The target is a sulfurtransferase TusA family protein from Ursidibacter.

Target sequence: MDYQLDLTAYSCPLPLLITKRAIQQLNKGDCLLLKVSPYIIFSDFELLCQQQGDLSITQKANNKYEWLINKN

Starting nanobody, numbered sequentially along the chain: QVQLQESGGGLVQAGSSLRLACAATGSTEGIFVMGWYRQAPGKQRGMVAIIDTDGNPNYADSVKGRFTISRDNAKNTVYLQMNSLKPEDTATYYCHALTIALRGRRFPVKQYWGQGTQVTVSS

Here is the predicted structure of the unmutated complex.
């Protein structure tokens, strides 16, 4: 399933905490599109994905403020 | 459909302590973050402390070491212990909660606010 989560209305640390809650609901094969503000730090979300396991995160080639999380 | 009720505010002298409580009622099963924001006159509302369902707190730098947030999951209540209060802590303190639920292909996040409780710290 492909899902979307818009984080642009929230300030730190809320985007990370919202994402943490959302990824707990993903199943294998799911993809989550994050819409982020320019001030959110990608490496924090990389760490979150590494800590949860079975998750990868990439920035979209055509929009650096859209990030894709895949549950492997 | 979440209602938040704050209590415990008041007028105290600098150096004193206060303990705020916020009880959540209604459709509380989706709450994943609770906490406190504050707003002084002429200022924007700012985060003071929040706590997630795992019990992990986050604090504003200005209150670290003085304020402690805790949560009673059985009562859907969050507490803010405020020690070593300063005149700069004077503000209306608002309870805050976030819910998230899957709807179709989206994760709608909803914010809820209490009515606010006044904390006034005199020098």
């Amino acid at each position: 399933m492909d899902y979307q989560l818009d984080l642009t209305a929230y300030s730190c640390p809320l985007p990370l905490l919202i994402t943490k809650r959302a990824i707990q609901q993903l199943n294998k094969g799911d993809c989550l599109l994050l819409k982020v503000s320019p001030y959110i730090i990608f490496s924090d979300f990389e760490l979150l994905c590494q800590q949860q396991g079975d998750l990868s995160i990439t920035q979209k080639a055509n929009n650096k403020y859209e990030w894709l999380i895949n549950k492997n | 459909q979440v209602q938040l009720q704050e209590s415990g505010g008041g007028l105290v002298q600098a150096g004193s302590s206060l303990r705020l409580a916020c009880a959540a009622t209604g459709s509380t099963e989706g709450i994943f973050v609770m906490g406190w924001y504050r707003q002084a006159p002429g200022k924007q509302r700012g985060m003071v402390a929040i706590i997630d369902t795992d019990g992990n707190p986050n604090y504003a730098d200005s209150v670290k070491g003085r304020f402690t947030i805790s949560r009673d999951n059985a009562k859907n209540t969050v507490y803010l212990q405020m020690n070593s209060l300063k005149p700069e802590d004077t503000a209306t303190y608002y309870c805050h909660a976030l819910t998230i639920a899957l709807r179709g292909r989206r994760f709608p996040v909803k914010q809820y606010w209490g009515q606010g409780t006044q904390v006034t710290v005199s020098s």

All structures and binding outcomes here are computed, not measured.

## Round 1: position 105

The substitution is R to N at position 105, in CDR3, where the backbone hydrogen-bonds to that of target Q4. Predicted affinity is similar to the starting design's, so the start is kept. N105 makes the same bond, which needs no particular side chain.

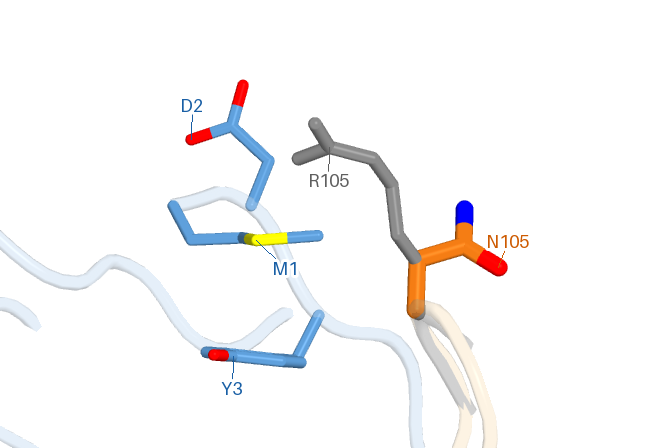
R to N at position 105 near target M1, D2 and Y3, with old side chains gray, new ones orange and target residues blue. The close-ups each come from a single predicted structure, whose polar contacts are dashed; some don't hold up in repeat predictions, and the text doesn't count them.

## Round 2: all three loops

This round combines F to L at position 32, I to W at 50, I to D at 100 and L to F at 102. The originals touch target I18 and R21, P13, R21 and A22, and Y3, respectively. The result is far weaker predicted binding, and the set is dropped. No reliable pose emerges, so the damage cannot be traced.

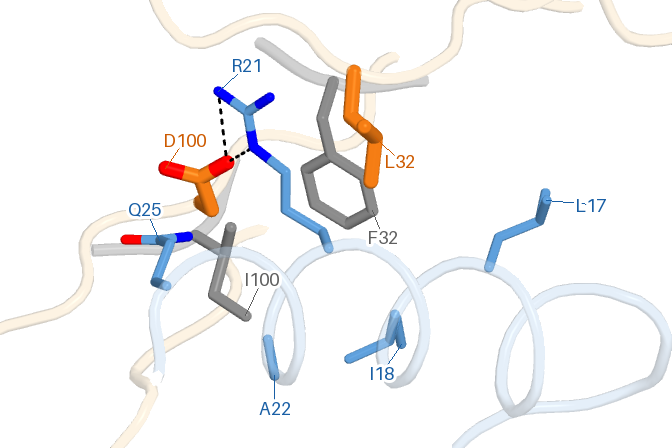
The substitutions at positions 100 and 32, with target L17, I18, R21, A22 and Q25.

## Round 3: position 56

Next is N to D at position 56, a CDR2 residue that grazes target K20. The modelled interface becomes neither stronger nor weaker, and N stays. D56 forms a salt bridge with K20, but binder D52 and D54 already pair with that lysine, so a third acid probably adds little.

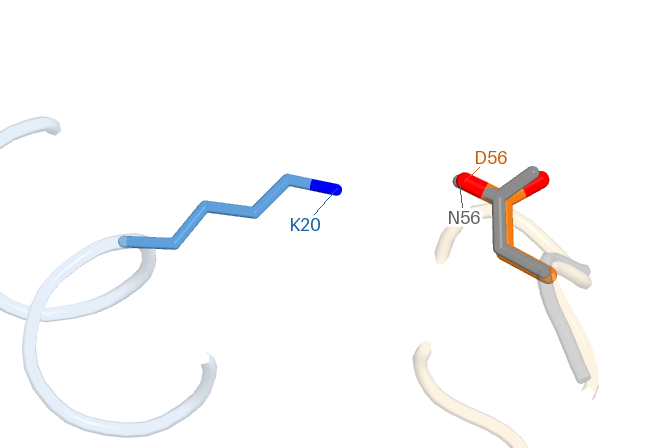
N to D at position 56, with target K20.

## Round 4: positions 100 and 105

I to F at position 100, which rests on target R21 and A22, comes with R to S at 105, the backbone partner of target Q4. The prediction is an improvement, making this the best design so far.

F100 additionally reaches target L5, I18 and Q25, and binder L102 and R103 gain hydrogen bonds to target Q25 and Y3. Both backbone bonds to Q4, from binder positions 105 and 107, disappear. The ring's broader packing may outweigh that loss, though neither substitution is tested alone.

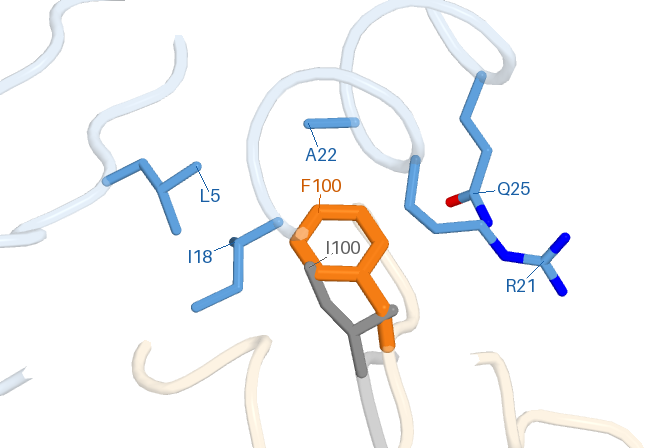
I to F at position 100, with target L5, I18, R21, A22 and Q25.

## Round 5: all three loops

The substitutions are I to T at position 31, I to R at 50, D to T at 54 and P to S at 108. I31 has no lasting contact, I50 touches target P13, D54 pairs with target K20, and P108 brushes target Q4 and L5. Introduce these and predicted binding declines, so none is kept.

The binder shifts, R50 lies against target L17, and the other three new residues make no stable contact. Losing both K20 salt bridges along with packing on target P13 and L14 may explain the decline.

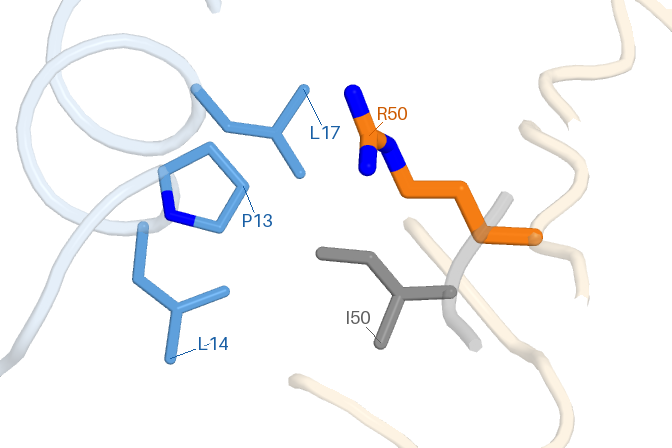
I to R at position 50, with target P13, L14 and L17.

## Round 6: all three loops

Here we have F to D at position 32, N to A at 58, F to Q at 100 and Q to I at 111. Both phenylalanines pack against target I18 and R21, while N58 touches target P13 and Q111 target Y10. With these applied, predicted binding goes down sharply, and they are discarded. The binder cannot be placed with confidence. Making two hydrophobic contact residues polar is a plausible cause.

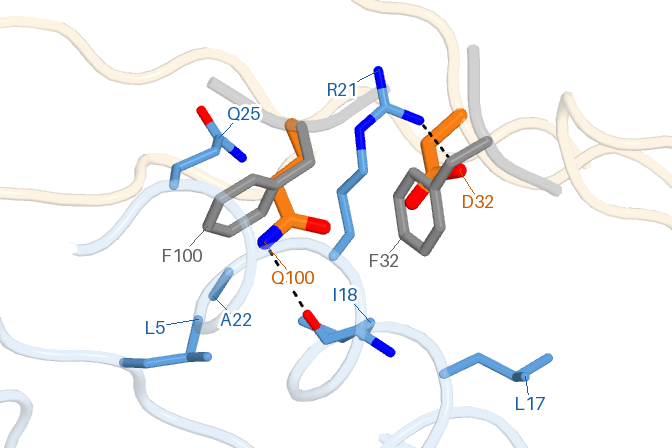
The substitutions at positions 100 and 32, with target L5, L17, I18, R21, A22 and Q25.

## Round 7: position 100

F to D at position 100 replaces the ring lying against target L5, I18, R21, A22 and Q25. Predicted affinity is far lower than for the best design so far, so F stays.

The pose moves, and D100 forms a salt bridge with R21 and a hydrogen bond with Q25, but leaves L5, I18 and A22. New polar bonds can mislead: they probably fail to repay the lost packing and the cost of stripping water from a charge.

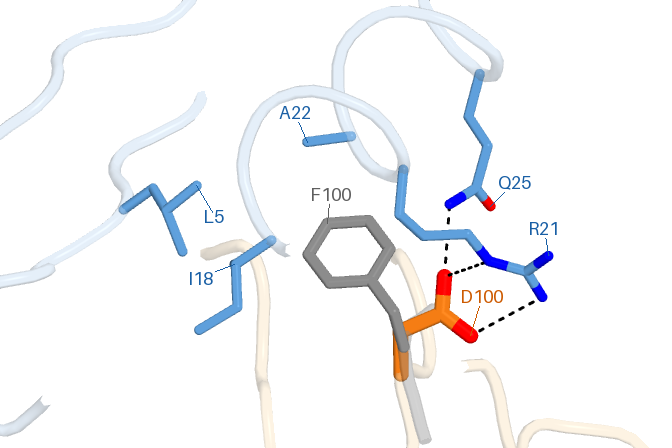
F to D at position 100, with target L5, I18, R21, A22 and Q25.

## Round 8: CDR2 and CDR3

D to F at position 52 and D to T at 54 replace the partners of target K20. They come with F to L at 100, against the target's helix, and L to F at 102, against target Y3 and Q25. Together they produce weaker predicted binding and are dropped.

In a shifted pose, F52 meets target L17 and F102 adds target A22 and L26. That packing apparently cannot offset losing the salt bridges and position 100's reach to target L5 and I18.

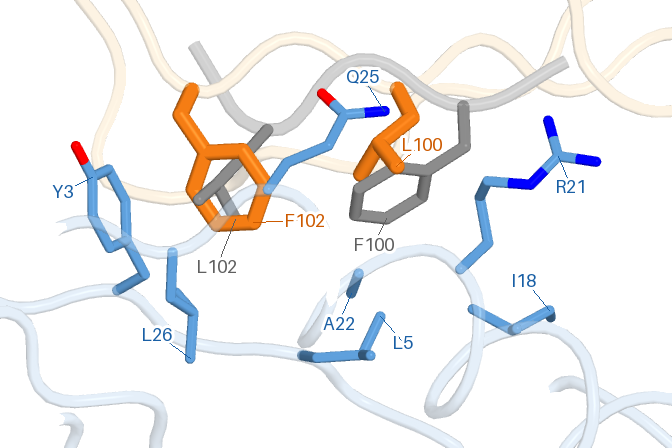
The substitutions at positions 100 and 102, with target Y3, L5, I18, R21, A22, Q25 and L26.

## Round 9: position 100

F to Y at position 100 adds a hydroxyl to the ring that reaches target L5 and I18. The modelled interface becomes much weaker, and F stays. Y100 keeps target R21, A22 and Q25 but loses those two nonpolar neighbours. The site likely has no good place for a polar tip.

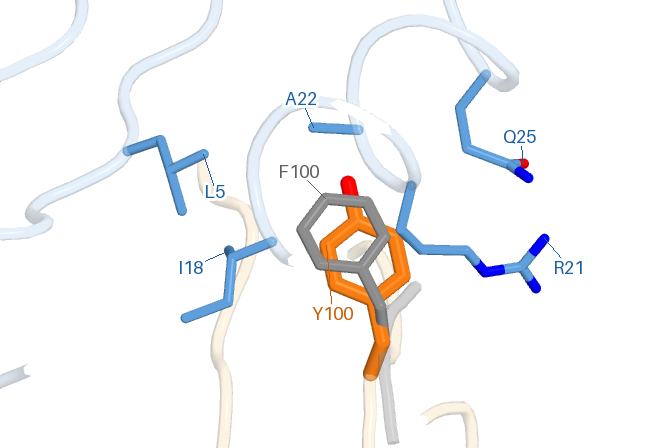
F to Y at position 100, with target L5, I18, R21, A22 and Q25.

## Round 10: all three loops

This round makes F to Y at position 32, V to F at 33, N to V at 56 and V to R at 109. The originals touch target I18 and R21, L17, K20 (lightly), and Y10 and I18, respectively. The prediction is a large impairment, so nothing carries forward.

R109 hydrogen-bonds to target Q4 and Y10, but it and Y32 both leave I18, which F33 now touches. Both K20 salt bridges break. The larger side chains may disturb the fit.

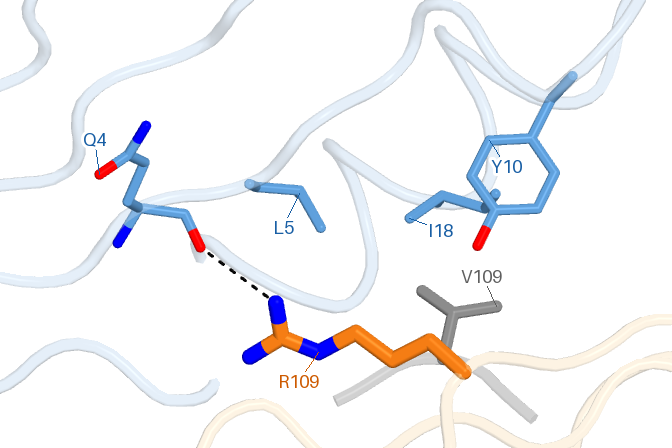
V to R at position 109, with target Q4, L5, Y10 and I18.

## Round 11: position 58

N to F at position 58 alters a contact with target P13. Introduce it and predicted binding hardly shifts, so N stays. F58 touches both P13 and target L17, suggesting that extra packing here is worth little.

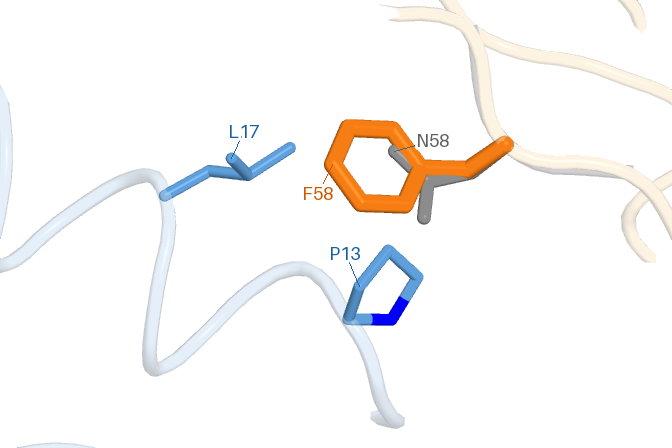
N to F at position 58, with target P13 and L17.

## Round 12: all three loops

The substitutions are G to R at position 30, F to Y at 32, D to T at 52 and L to F at 102. G30 skims target R21, F32 covers target I18 and R21, D52 pairs with target K20, and L102 meets target Y3 and Q25. Predicted binding stays about flat, and the set is not adopted.

The binder resettles, with Y32 hydrogen-bonding to the backbone of target L17 and T52 packing on that residue. Both K20 salt bridges vanish, so other contacts can apparently replace them.

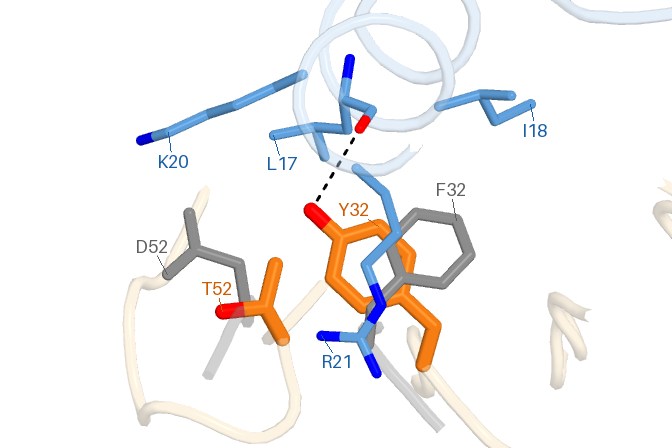
The substitutions at positions 32 and 52, with target L17, I18, K20 and R21.

## Round 13: positions 32 and 54

F to Q at position 32, over target I18 and R21, joins D to V at 54, a partner of target K20. Predicted affinity is far lower, and both are discarded. Q32 hydrogen-bonds to R21 but leaves I18, binder V33 leaves target L17, and both K20 bridges go. Unlike in round 12, little seems to compensate.

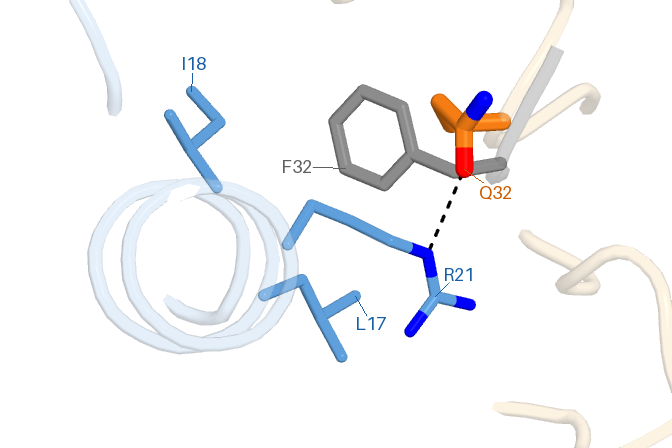
F to Q at position 32, with target L17, I18 and R21.

## Round 14: position 108

P to L at position 108 replaces a proline that only brushes target Q4 and L5. This produces tighter predicted binding and becomes the best design so far.

L108 makes no lasting contact itself. Instead, binder S105 and F107 regain their backbone bonds to Q4, while F100 withdraws from target L5 and I18. Proline restricts backbone shape, so leucine may let CDR3 align better with the target's strand.

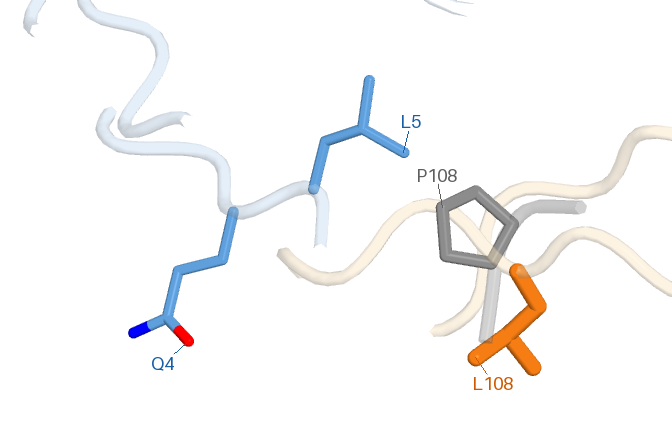
P to L at position 108, with target Q4 and L5.

## Round 15: positions 56 and 100

N to I at position 56, grazing target K20, comes with F to Y at 100, now on target R21 and A22. The modelled interface becomes weaker, and both are dropped. I56 still only grazes K20, while Y100 trades A22 for target Q25. Given round 9, the hydroxyl is the likelier cause.

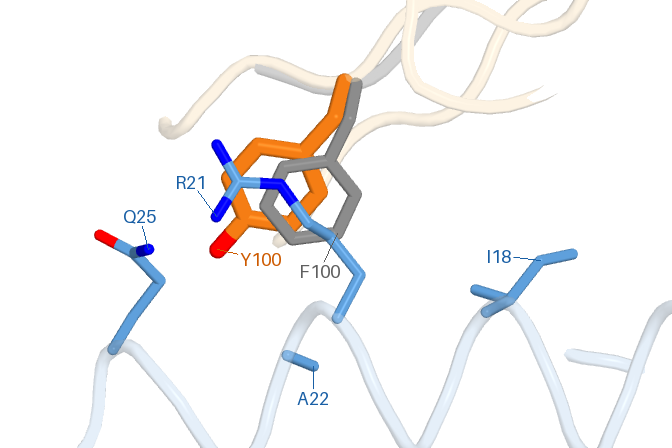
F to Y at position 100, with target I18, R21, A22 and Q25.

## Round 16: CDR2 and CDR3

The substitutions are T to D at position 53, N to T at 58, F to I at 100 and R to T at 106. T53 has no stable contact, N58 touches target P13, and F100 touches target R21 and A22. R106 hydrogen-bonds to target Q4 but sits near the like-charged target K35. The prediction is an improvement, and all four are kept.

D53 forms a salt bridge with R21, T58 and I100 preserve their predecessors' contacts, and T106 bonds to and packs against Q4. Better charge matching may explain the gain, though no substitution is isolated.

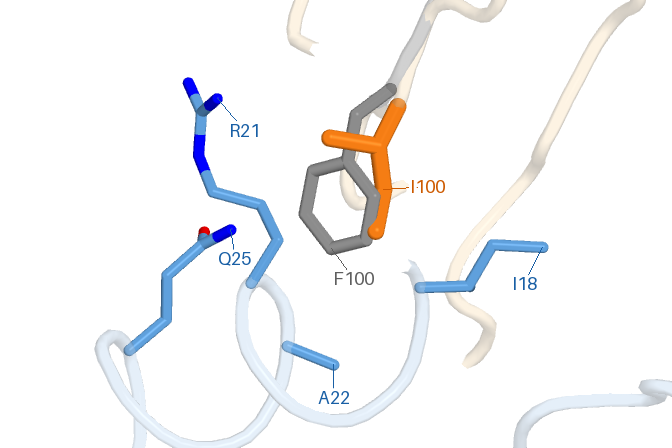
F to I at position 100, with target I18, R21, A22 and Q25.

## What the predictions favor

The best design overall comes from round 16 and is predicted to bind far better than the start. It carries D53, T58, S105, T106 and L108, with position 100 back to I.

Final sequence: QVQLQESGGGLVQAGSSLRLACAATGSTEGIFVMGWYRQAPGKQRGMVAIIDDDGNPTYADSVKGRFTISRDNAKNTVYLQMNSLKPEDTATYYCHALTIALRGSTFLVKQYWGQGTQVTVSS

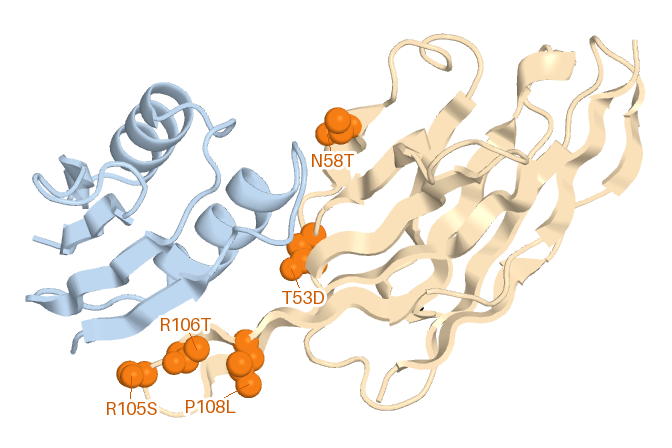
The final complex, with the target pale blue, the binder pale orange and side chains that differ from the start as orange spheres.

The predictions favor nonpolar cover for the target's helical surface from L14 to Q25, supplied by binder F32, V33, L98, I100, F107 and V109. Position 100 does best with I or F, and even a single added hydroxyl is costly.

Along the target's strand, they favor backbone bonds from binder positions 105 and 107 to Q4, with leucine over proline at 108 and perhaps a neutral residue at 106. Acids at binder positions 52 to 54 suit target K20 and R21, although the K20 bridges can be replaced and an extra acid at 56 adds little.

Above all, the predictions argue against trading hydrophobic packing for polar bonds: avoid D or Y at position 100, and probably D or Q at 32.